Q: How does an antibody grip a patch that mixes greasy side chains, charges of both signs and exposed backbone? The target is a DUF4160 domain-containing protein from Cyanobacteriota, and the binder is an Fv.

Target: MSKVLEDRKNNLFIYIYSDDHLPPHVHVFVGRKKSRSDKDIKISIGNDAIAPEILAAHPKIKNTDIRKAWELVADHQDELLIKWEEIHGSEKMEKGDH

Starting Fv: VH: QVQLQESGPGLVKPSETLSLTCTVSGGSISVSLVHWTWIRQSPGKGLEWIGHILHNGSTNYNPSLKSRLTISIDTSKTQFSLKLSSVTAADTAIYYCVRIDFLLPQQIWGQGTMVTVSS VL: DIQMTQSPSSLSASVGDRVTITCQASQDISDYLNWYQQKPGKAPKLLIYDISNLQTGVPSRFSGSGSGTDFTFTISSLQPEDIATYFCQHSSWSGSAFGGGTKVEIK

The predicted pose of the binder on its target:
Amino acid sequence: MSKVLEDRKNNLFIYIYSDDHLPPHVHVFVGRKKSRSDKDIKISIGNDAIAPEILAAHPKIKNTDIRKAWELVADHQDELLIKWEEIHGSEKMEKGDH
Amino acid sequence: QVQLQESGPGLVKPSETLSLTCTVSGGSISVSLVHWTWIRQSPGKGLEWIGHILHNGSTNYNPSLKSRLTISIDTSKTQFSLKLSSVTAADTAIYYCVRIDFLLPQQIWGQGTMVTVSS
Amino acid sequence: DIQMTQSPSSLSASVGDRVTITCQASQDISDYLNWYQQKPGKAPKLLIYDISNLQTGVPSRFSGSGSGTDFTFTISSLQPEDIATYFCQHSSWSGSAFGGGTKVEIK
């Protein structure tokens, strides 16, 4: 599990888990993360053709924070995809990938 | 400009299935963070949220209607639909389809269609 | 199931009066609270989302406040064009429920 981006102004912290599977996605926390069981928002990263999607959101997280989390992911898609690939790329390579 | 239009029978017999279609024009239905929503309004119950569907087919339903309710989406036809089985007079209402954008909470409402449940 | 109890069911006030409508949720609903205006023969119009945020084009005389289970909608100075029915709504990512509505009339 790696913190890959933070937005201190909005109190948002983005993590990529090394054991997560496709599609490429992140876990966004409101405030500093203490454990994996903390409340999070799971957002698919998408790509230049596909916008991010909210995959799950803890029911106690404010709608305002869910929106800010989505916008943060959307504004940093390329960076987050690179970090996903750095964490998962060689372990996730398929034989037909290239 | 996105527009929504409800279509379907205005009269449905008791115990039958109410079926409505919402046609979306002027934009894509395959949009992230949009709830394609059904809401109804009756003199007796006021406004009632029925449920919604996302472009990937995920749904959430009003628990009071869930056992009789199906919402479906057809992205190739830019339509989403409502089926409510075993209707009674209590299902008589104006039915609205609504595009609810979660990001910038903007909403686009259809004109509404009156559905009467009567013999 | 989240139930929204809205009060009063109707009210009459003079032009220029401060109007207050309340909404109570059956449990804590975070910031998941919207307010709508509906004029006769028209679909509802979103005025306020997530407790206190005004939708684009909504006059500043409209405001919302509250937290937890208790929420308030205020018109600071009632205008003739504000004759309508007003609704609160719990609206989360996964579900929604409306209040019973408040009909506002001018004396």
């Amino acid at each position: 599990m790696s913190k890959v981006l933070e937005d201190r102004k909005n109190n948002l912290f983005i993590y990529i888990y090394s054991d997560d599977h496709l599609p490429p996605h992140v876990h966004v926390f409101v405030g500093r993360k203490k454990s994996r069981s903390d409340k999070d928002i799971k957002i698919s990263i998408g790509n230049d053709a596909i916008a991010p999607e909210i995959l799950a959101a803890h029911p106690k997280i404010k709608n305002t924070d869910i929106r800010k989390a989505w916008e943060l992911v959307a504004d940093h898609q390329d960076e987050l995809l690179i970090k996903w690939e750095e964490i998962h790329g060689s372990e996730k390579m398929e034989k037909g990938d290239h | 400009q996105v527009q929504l239009q409800e279509s379907g029978p205005g009269l449905v017999k008791p115990s039958e299935t109410l079926s409505l279609t919402c046609t979306v024009s002027g934009g894509s239905i395959s949009v992230s963070l949009v709830h394609w929503t059904w809401i109804r309004q009756s003199p007796g119950k006021g406004l009632e949220w029925i449920g919604h569907i996302l472009h990937n087919g995920s749904t959430n339903y009003n628990p009071s209607l869930k056992s009789r309710l199906t919402i479906s989406i057809d992205t190739s036809k830019t339509q989403f639909s409502l089926k409510l089985s075993s209707v009674t007079a209590a299902d008589t209402a104006i039915y609205y389809c609504v595009r609810i954008d979660f990001l910038l909470p903007q909403q686009i409402w259809g004109q509404g269609t009156m559905v009467t449940v009567s013999s | 199931d989240i139930q929204m109890t809205q009060s009063p069911s109707s009210l009459s006030a003079s032009v220029g009066d401060r109007v207050t409508i309340t909404c109570q949720a059956s449990q804590d609903i975070s910031d998941y609270l919207n307010w709508y205006q509906q004029k006769p023969g028209k679909a509802p119009k979103l005025l306020i989302y997530d407790i206190s945020n005004l939708q684009t084009g909504v006059p500043s005389r409209f405001s919302g406040s509250g937290s937890g289970t208790d929420f308030t909608f205020t018109i600071s100075s009632l205008q003739p064009e504000d004759i309508a029915t007003y609704f609160c709504q719990h609206s989360s990512w996964s579900g929604s429920a409306f209040g019973g509505g408040t009909k506002v009339e001018i004396k």

A: It has to cover the greasy parts while giving buried polar groups a partner. The site spans a strand with E53 and I54, a loop from P59 to K62, and a helix carrying N63, R67 and W70. Binder residues are marked HC or LC for heavy or light chain, unmarked residues are the target's, and numbering runs sequentially along each chain. Every structure and binding effect here is computed, not measured.

Q: The first step is LC S30L/S91M. LC S30, in CDR-L1, grazes K60 and K62, and the backbone of LC S91, in CDR-L3, hydrogen-bonds to N63. Does this weaken the predicted interaction?

A: No, it tightens, and this becomes the template, the best design so far. LC L30 lies against K60, I61 and K62, while LC M91 keeps the backbone bond. Leucine probably suits the lysines' hydrocarbon stems, though neither edit is tested alone.

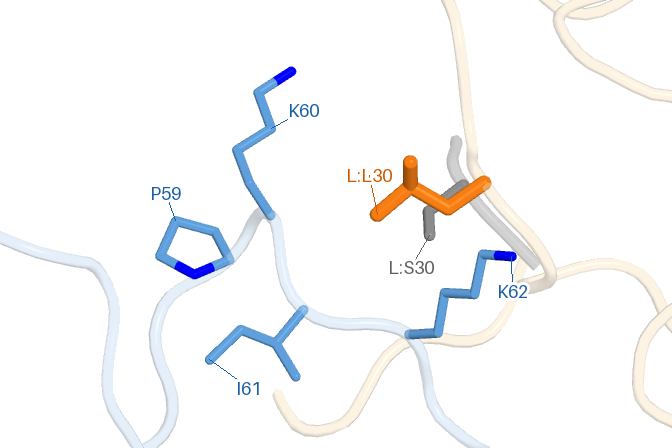
LC S30L beside target P59 to K62, with the old side chain gray, the new one orange and target residues blue. Here and below, any dashes link polar atoms that lie close in one sampled model; some don't hold up in repeat predictions, and the text doesn't count them.

Q: HC L33, in CDR-H1, rests on I54 and W70. HC F102, in CDR-H3, contacts N63, I66 and R67, and its backbone bonds to R67. Does HC L33I/F102Y strengthen modelled binding?

A: No, it gets weaker. Isoleucine keeps leucine's partners, but tyrosine hydrogen-bonds to N63 and stops nestling against I66 and R67. HC S32 also loses its bond to E53. The new polar contact may not repay these losses.

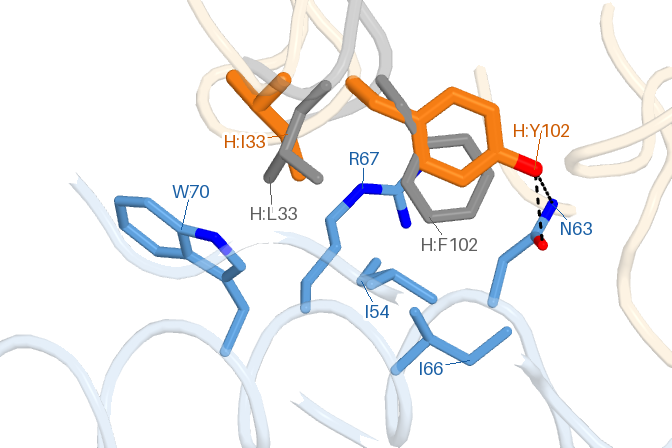
HC L33I/F102Y with target I54, N63, I66, R67 and W70.

Q: HC S32 hydrogen-bonds to E53. LC D31 sits against K62 and N63, bonding to T64 and the backbone of N63 and T64. Is HC S32K/LC D31W predicted to be stickier?

A: No, far less sticky. The variant has no reliable placement, so its contacts cannot be read. Aspartate suits the start of a helix, where backbone NH groups need acceptors, and tryptophan presumably cannot fill that role.

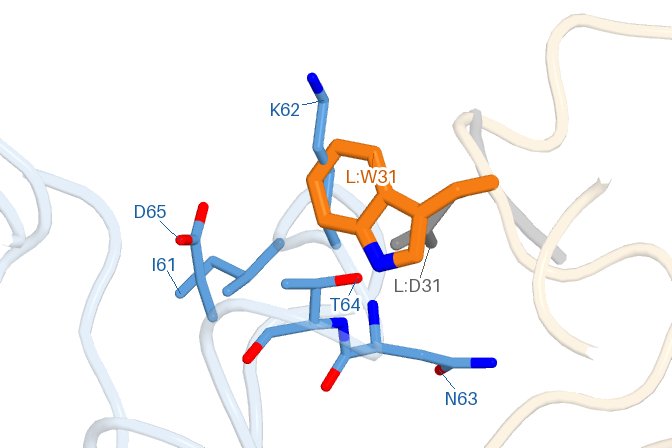
LC D31W, laid onto the earlier design's pose, with target I61 to D65.

Q: At the same hydrogen-bonding positions, is HC S32G/LC D31S a predicted improvement?

A: No, a large step backward. Glycine makes no lasting contact, serine only brushes N63, and LC Y32 loses its backbone bonds to P59 and I61. Small residues fail here too, suggesting that the original polar contacts matter at one or both positions.

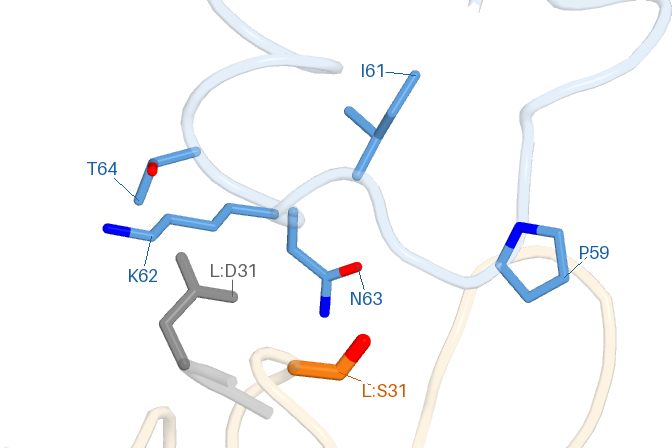
LC D31S with target P59 and I61 to T64.

Q: HC L33 touches I54 and W70, and HC L103, in CDR-H3, touches W70 and E71. Does HC L33F/L103Q weaken the computed interaction?

A: Yes, greatly. Phenylalanine reaches further, to I66 and R67, and glutamine adds a hydrogen bond to E71. But HC F102 loses I66 and R67, and HC S32 loses E53. The new ring may crowd out its neighbour.

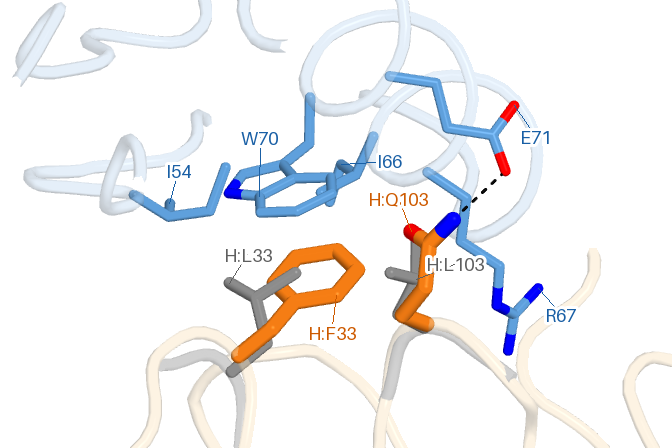
HC L33F/L103Q with target I54, I66, R67, W70 and E71.

Q: HC L33W/LC M91L replaces the leucine on I54 and W70 and the methionine whose backbone holds N63. Is binding expected to strengthen?

A: No, it weakens. LC L91 keeps the backbone bond, but tryptophan only skims P52, I54 and W70. Despite new contacts nearby, HC S32 and HC H55 lose their bonds to E53, and HC F102 leaves I66. The bulky ring probably shifts the heavy-chain loops.

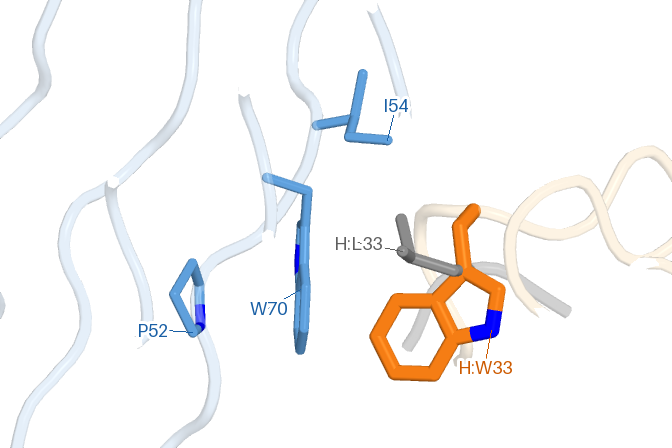
HC L33W with target P52, I54 and W70.

Q: LC Y32, in CDR-L1, bonds to the backbone of P59 and I61 and leans on I61, K62 and N63. With HC L33 on I54 and W70, does HC L33V/LC Y32L make the modelled binder stickier?

A: No, much less sticky. Valine keeps only I54, and HC S32 loses E53. LC L32 still touches K62 and N63, but its side chain cannot hydrogen-bond, which may leave the target loop's backbone unsatisfied.

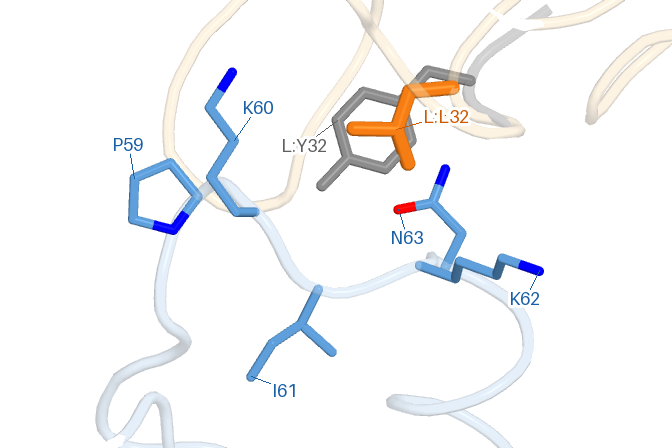
LC Y32L with target P59 to N63.

Q: HC S32N/F102W changes the serine bonded to E53 and the ring against N63, I66 and R67. Is it predicted to improve on the template?

A: No, it falls far behind. Asparagine bonds to the backbone of A51 and P52 and merely rests against E53. Tryptophan keeps N63 and the backbone bond to R67, but no longer fits against I66 and R67. Either change could be responsible.

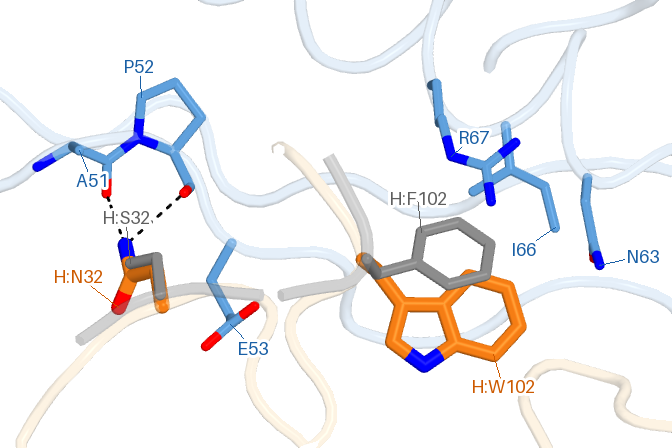
HC S32N/F102W with target A51 to E53, N63, I66 and R67.

Q: HC F102 lies along the helix, and LC Y32 bonds to the loop backbone. Does HC F102I/LC Y32F weaken the predicted interaction?

A: Yes, sharply. Isoleucine retains only the backbone bond to R67. LC F32 still meets K62 and N63 but, lacking the hydroxyl, drops the bonds to P59 and I61. LC M91 also lets go of N63. Hydrophobicity alone seems insufficient.

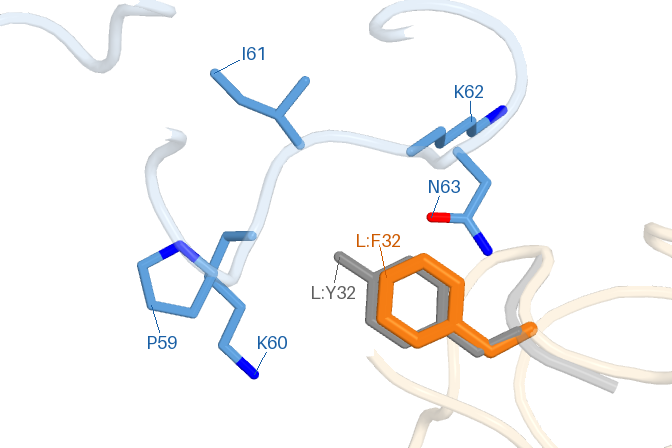
LC Y32F with target P59 to N63.

Q: LC D50, in CDR-L2, hydrogen-bonds to N63 and forms a salt bridge with R67, both also touched by HC F102. Does HC F102D/LC D50S strengthen computed binding?

A: No, it gets far weaker. Serine keeps the N63 bond but not the salt bridge, and HC D102 finds no stable partner. Moving the negative charge apparently replaces neither the original ion pair nor the ring.

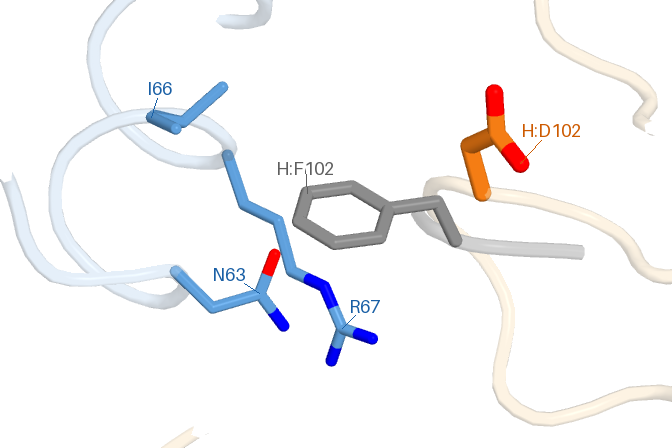
HC F102D with target N63, I66 and R67.

Q: HC H35, in CDR-H1, has no consistent target contact. Is HC H35F expected to be stickier?

A: No, less sticky. Phenylalanine does not reach the target either, yet HC L103 loses E71 and LC D50 loses N63. The effect is probably indirect, perhaps through support of the loops.

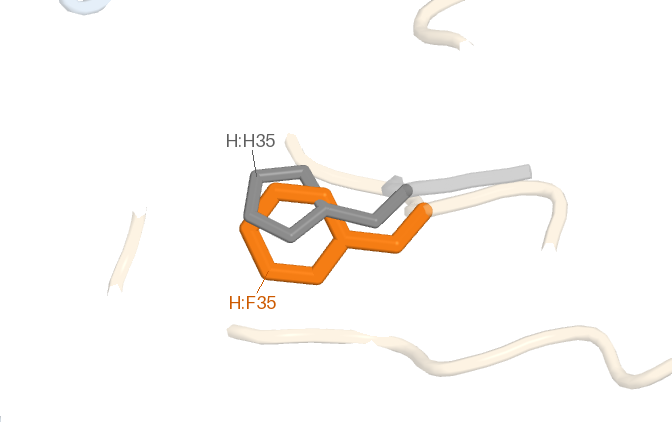
HC H35F, with no target residue close enough to draw.

Q: In CDR-H3, HC L104 stays clear of the target and HC P105 grazes R67. Is HC L104T/P105V a predicted improvement?

A: Yes, and it becomes the template. Threonine also stays clear and valine still grazes R67, so contacts do not explain the gain. Replacing proline might let the loop settle differently.

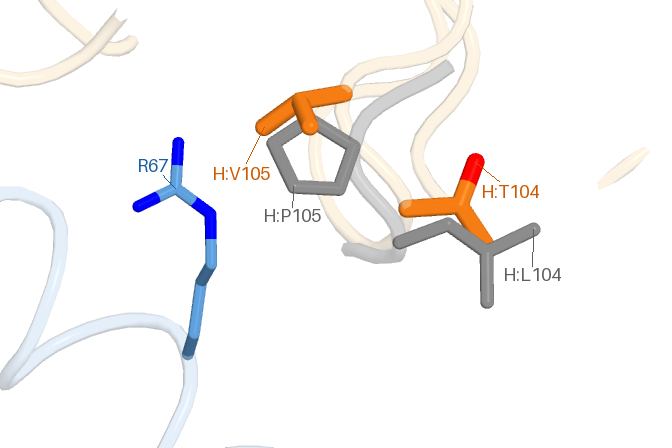
HC L104T/P105V with target R67.

Q: LC M91 bonds to N63 through its backbone, and LC S92 brushes N63. Does LC M91V/S92L weaken the modelled interaction?

A: Yes, it does. Valine keeps the bond, leucine and LC Y32 settle against P59, and LC D50 loses N63. The contacts give no clear cause.

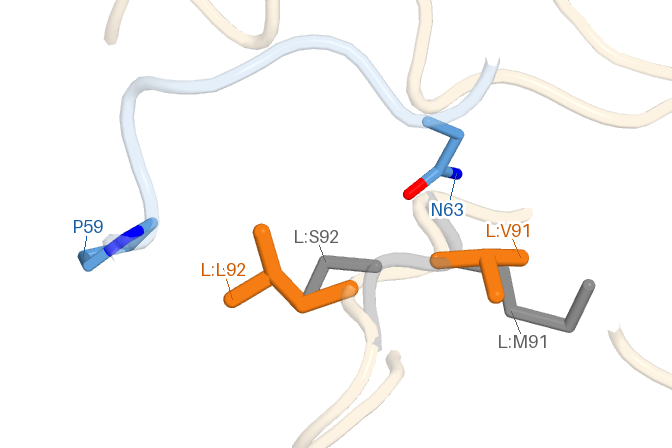
LC M91V/S92L with target P59 and N63.

Q: LC S94, in CDR-L3, makes no lasting contact. Does LC S94Q strengthen predicted binding?

A: No, it stays about the same, and the edit is not kept. Glutamine bonds to the backbone of A57 and touches P59. Those contacts may only offset the cost of immobilizing a flexible side chain and stripping its water.

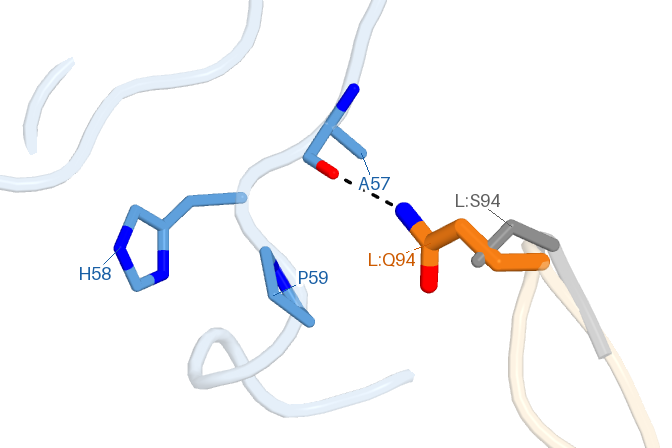
LC S94Q with target A57, H58 and P59.

Q: HC L33G removes the side chain on I54 and W70. Is the binder predicted to be stickier?

A: No, about equally sticky, so the template stands. Glycine just grazes E53, while HC S32 keeps its E53 bond and gains one to the P52 backbone. Leucine's contacts therefore look replaceable. The other substitutions here all came with loss of that E53 bond, which may matter more.

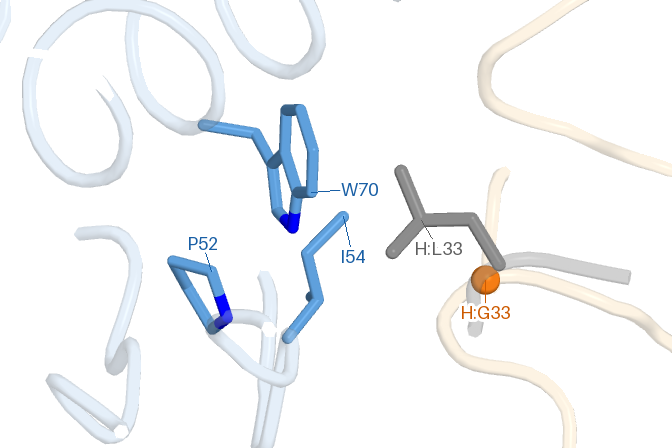
HC L33G with target P52, I54 and W70.

Q: LC Y32 bonds to the P59 and I61 backbone and contacts I61 through N63. Is LC Y32H a predicted improvement?

A: Yes, and it is carried forward. Histidine keeps the I61 backbone bond and the N63 contact but gives up the rest, and LC D50 loses its N63 bond. Unlike leucine or phenylalanine, it can still donate a side-chain hydrogen bond, which probably explains why it fits. Why it beats tyrosine is unclear.

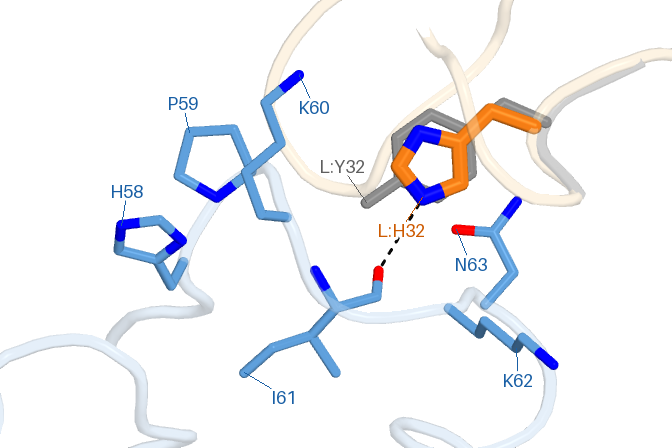
LC Y32H with target H58 to N63.

Q: HC L33G/LC M91A trims the leucine on I54 and W70 and the methionine whose backbone holds N63. Does it weaken the computed interaction?

A: No, that is essentially unaffected, and the template stays. Alanine keeps the backbone bond, glycine grazes E53, HC S32 gains the P52 backbone, and LC D50 regains N63. Neither large side chain appears essential.

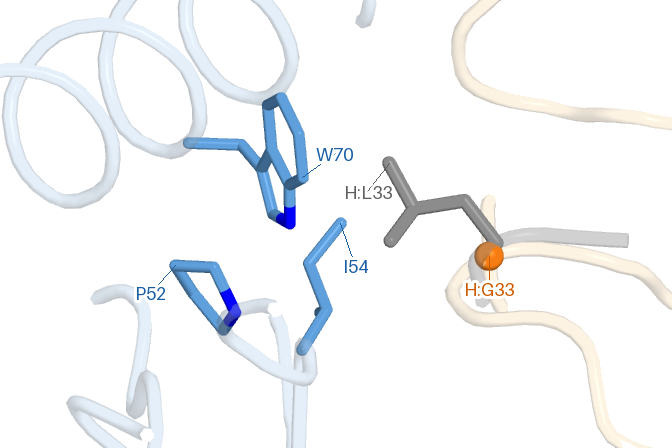
HC L33G with target P52, I54 and W70.

Q: Which design is best overall?

A: The one with HC L104T/P105V and LC S30L/Y32H/S91M, predicted to bind far better than the start, with a confidently modelled interface.

Final Fv: VH: QVQLQESGPGLVKPSETLSLTCTVSGGSISVSLVHWTWIRQSPGKGLEWIGHILHNGSTNYNPSLKSRLTISIDTSKTQFSLKLSSVTAADTAIYYCVRIDFLTVQQIWGQGTMVTVSS VL: DIQMTQSPSSLSASVGDRVTITCQASQDILDHLNWYQQKPGKAPKLLIYDISNLQTGVPSRFSGSGSGTDFTFTISSLQPEDIATYFCQHMSWSGSAFGGGTKVEIK

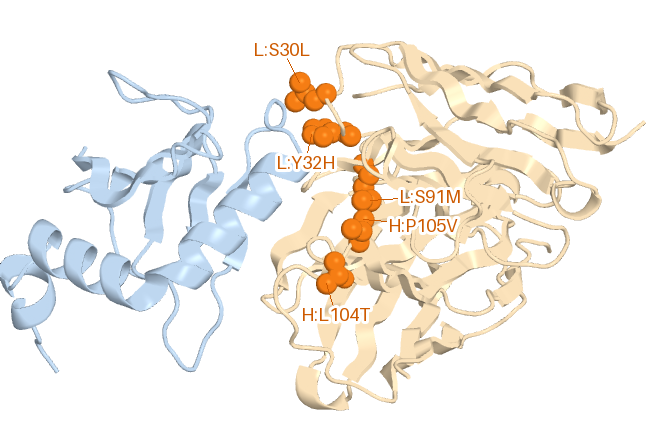
The final complex, with the target pale blue, the binder pale orange and side chains that differ from the start as orange spheres.

Q: What does this target want from a binder?

A: On the light chain, the predictions favor leucine at LC 30 along K60 to K62, aspartate at LC 31 for N63 and T64, histidine at LC 32 as a donor to the I61 backbone, and aspartate at LC 50 opposite R67. LC 91 binds through its backbone, and LC W93 covers I54 and A57.

On the heavy chain, they favor HC S32 and HC H55 bonding to E53, phenylalanine at HC 102 against the helix, and leucine at HC 103 on W70. They also favor keeping histidine at HC 35 and the threonine and valine pair at HC 104 and 105, despite little direct contact.

They argue against aromatic bulk at HC 33, purely hydrophobic residues at LC 32, and trading established contacts for extra ones. Most of these preferences come from paired edits, so individual contributions remain uncertain.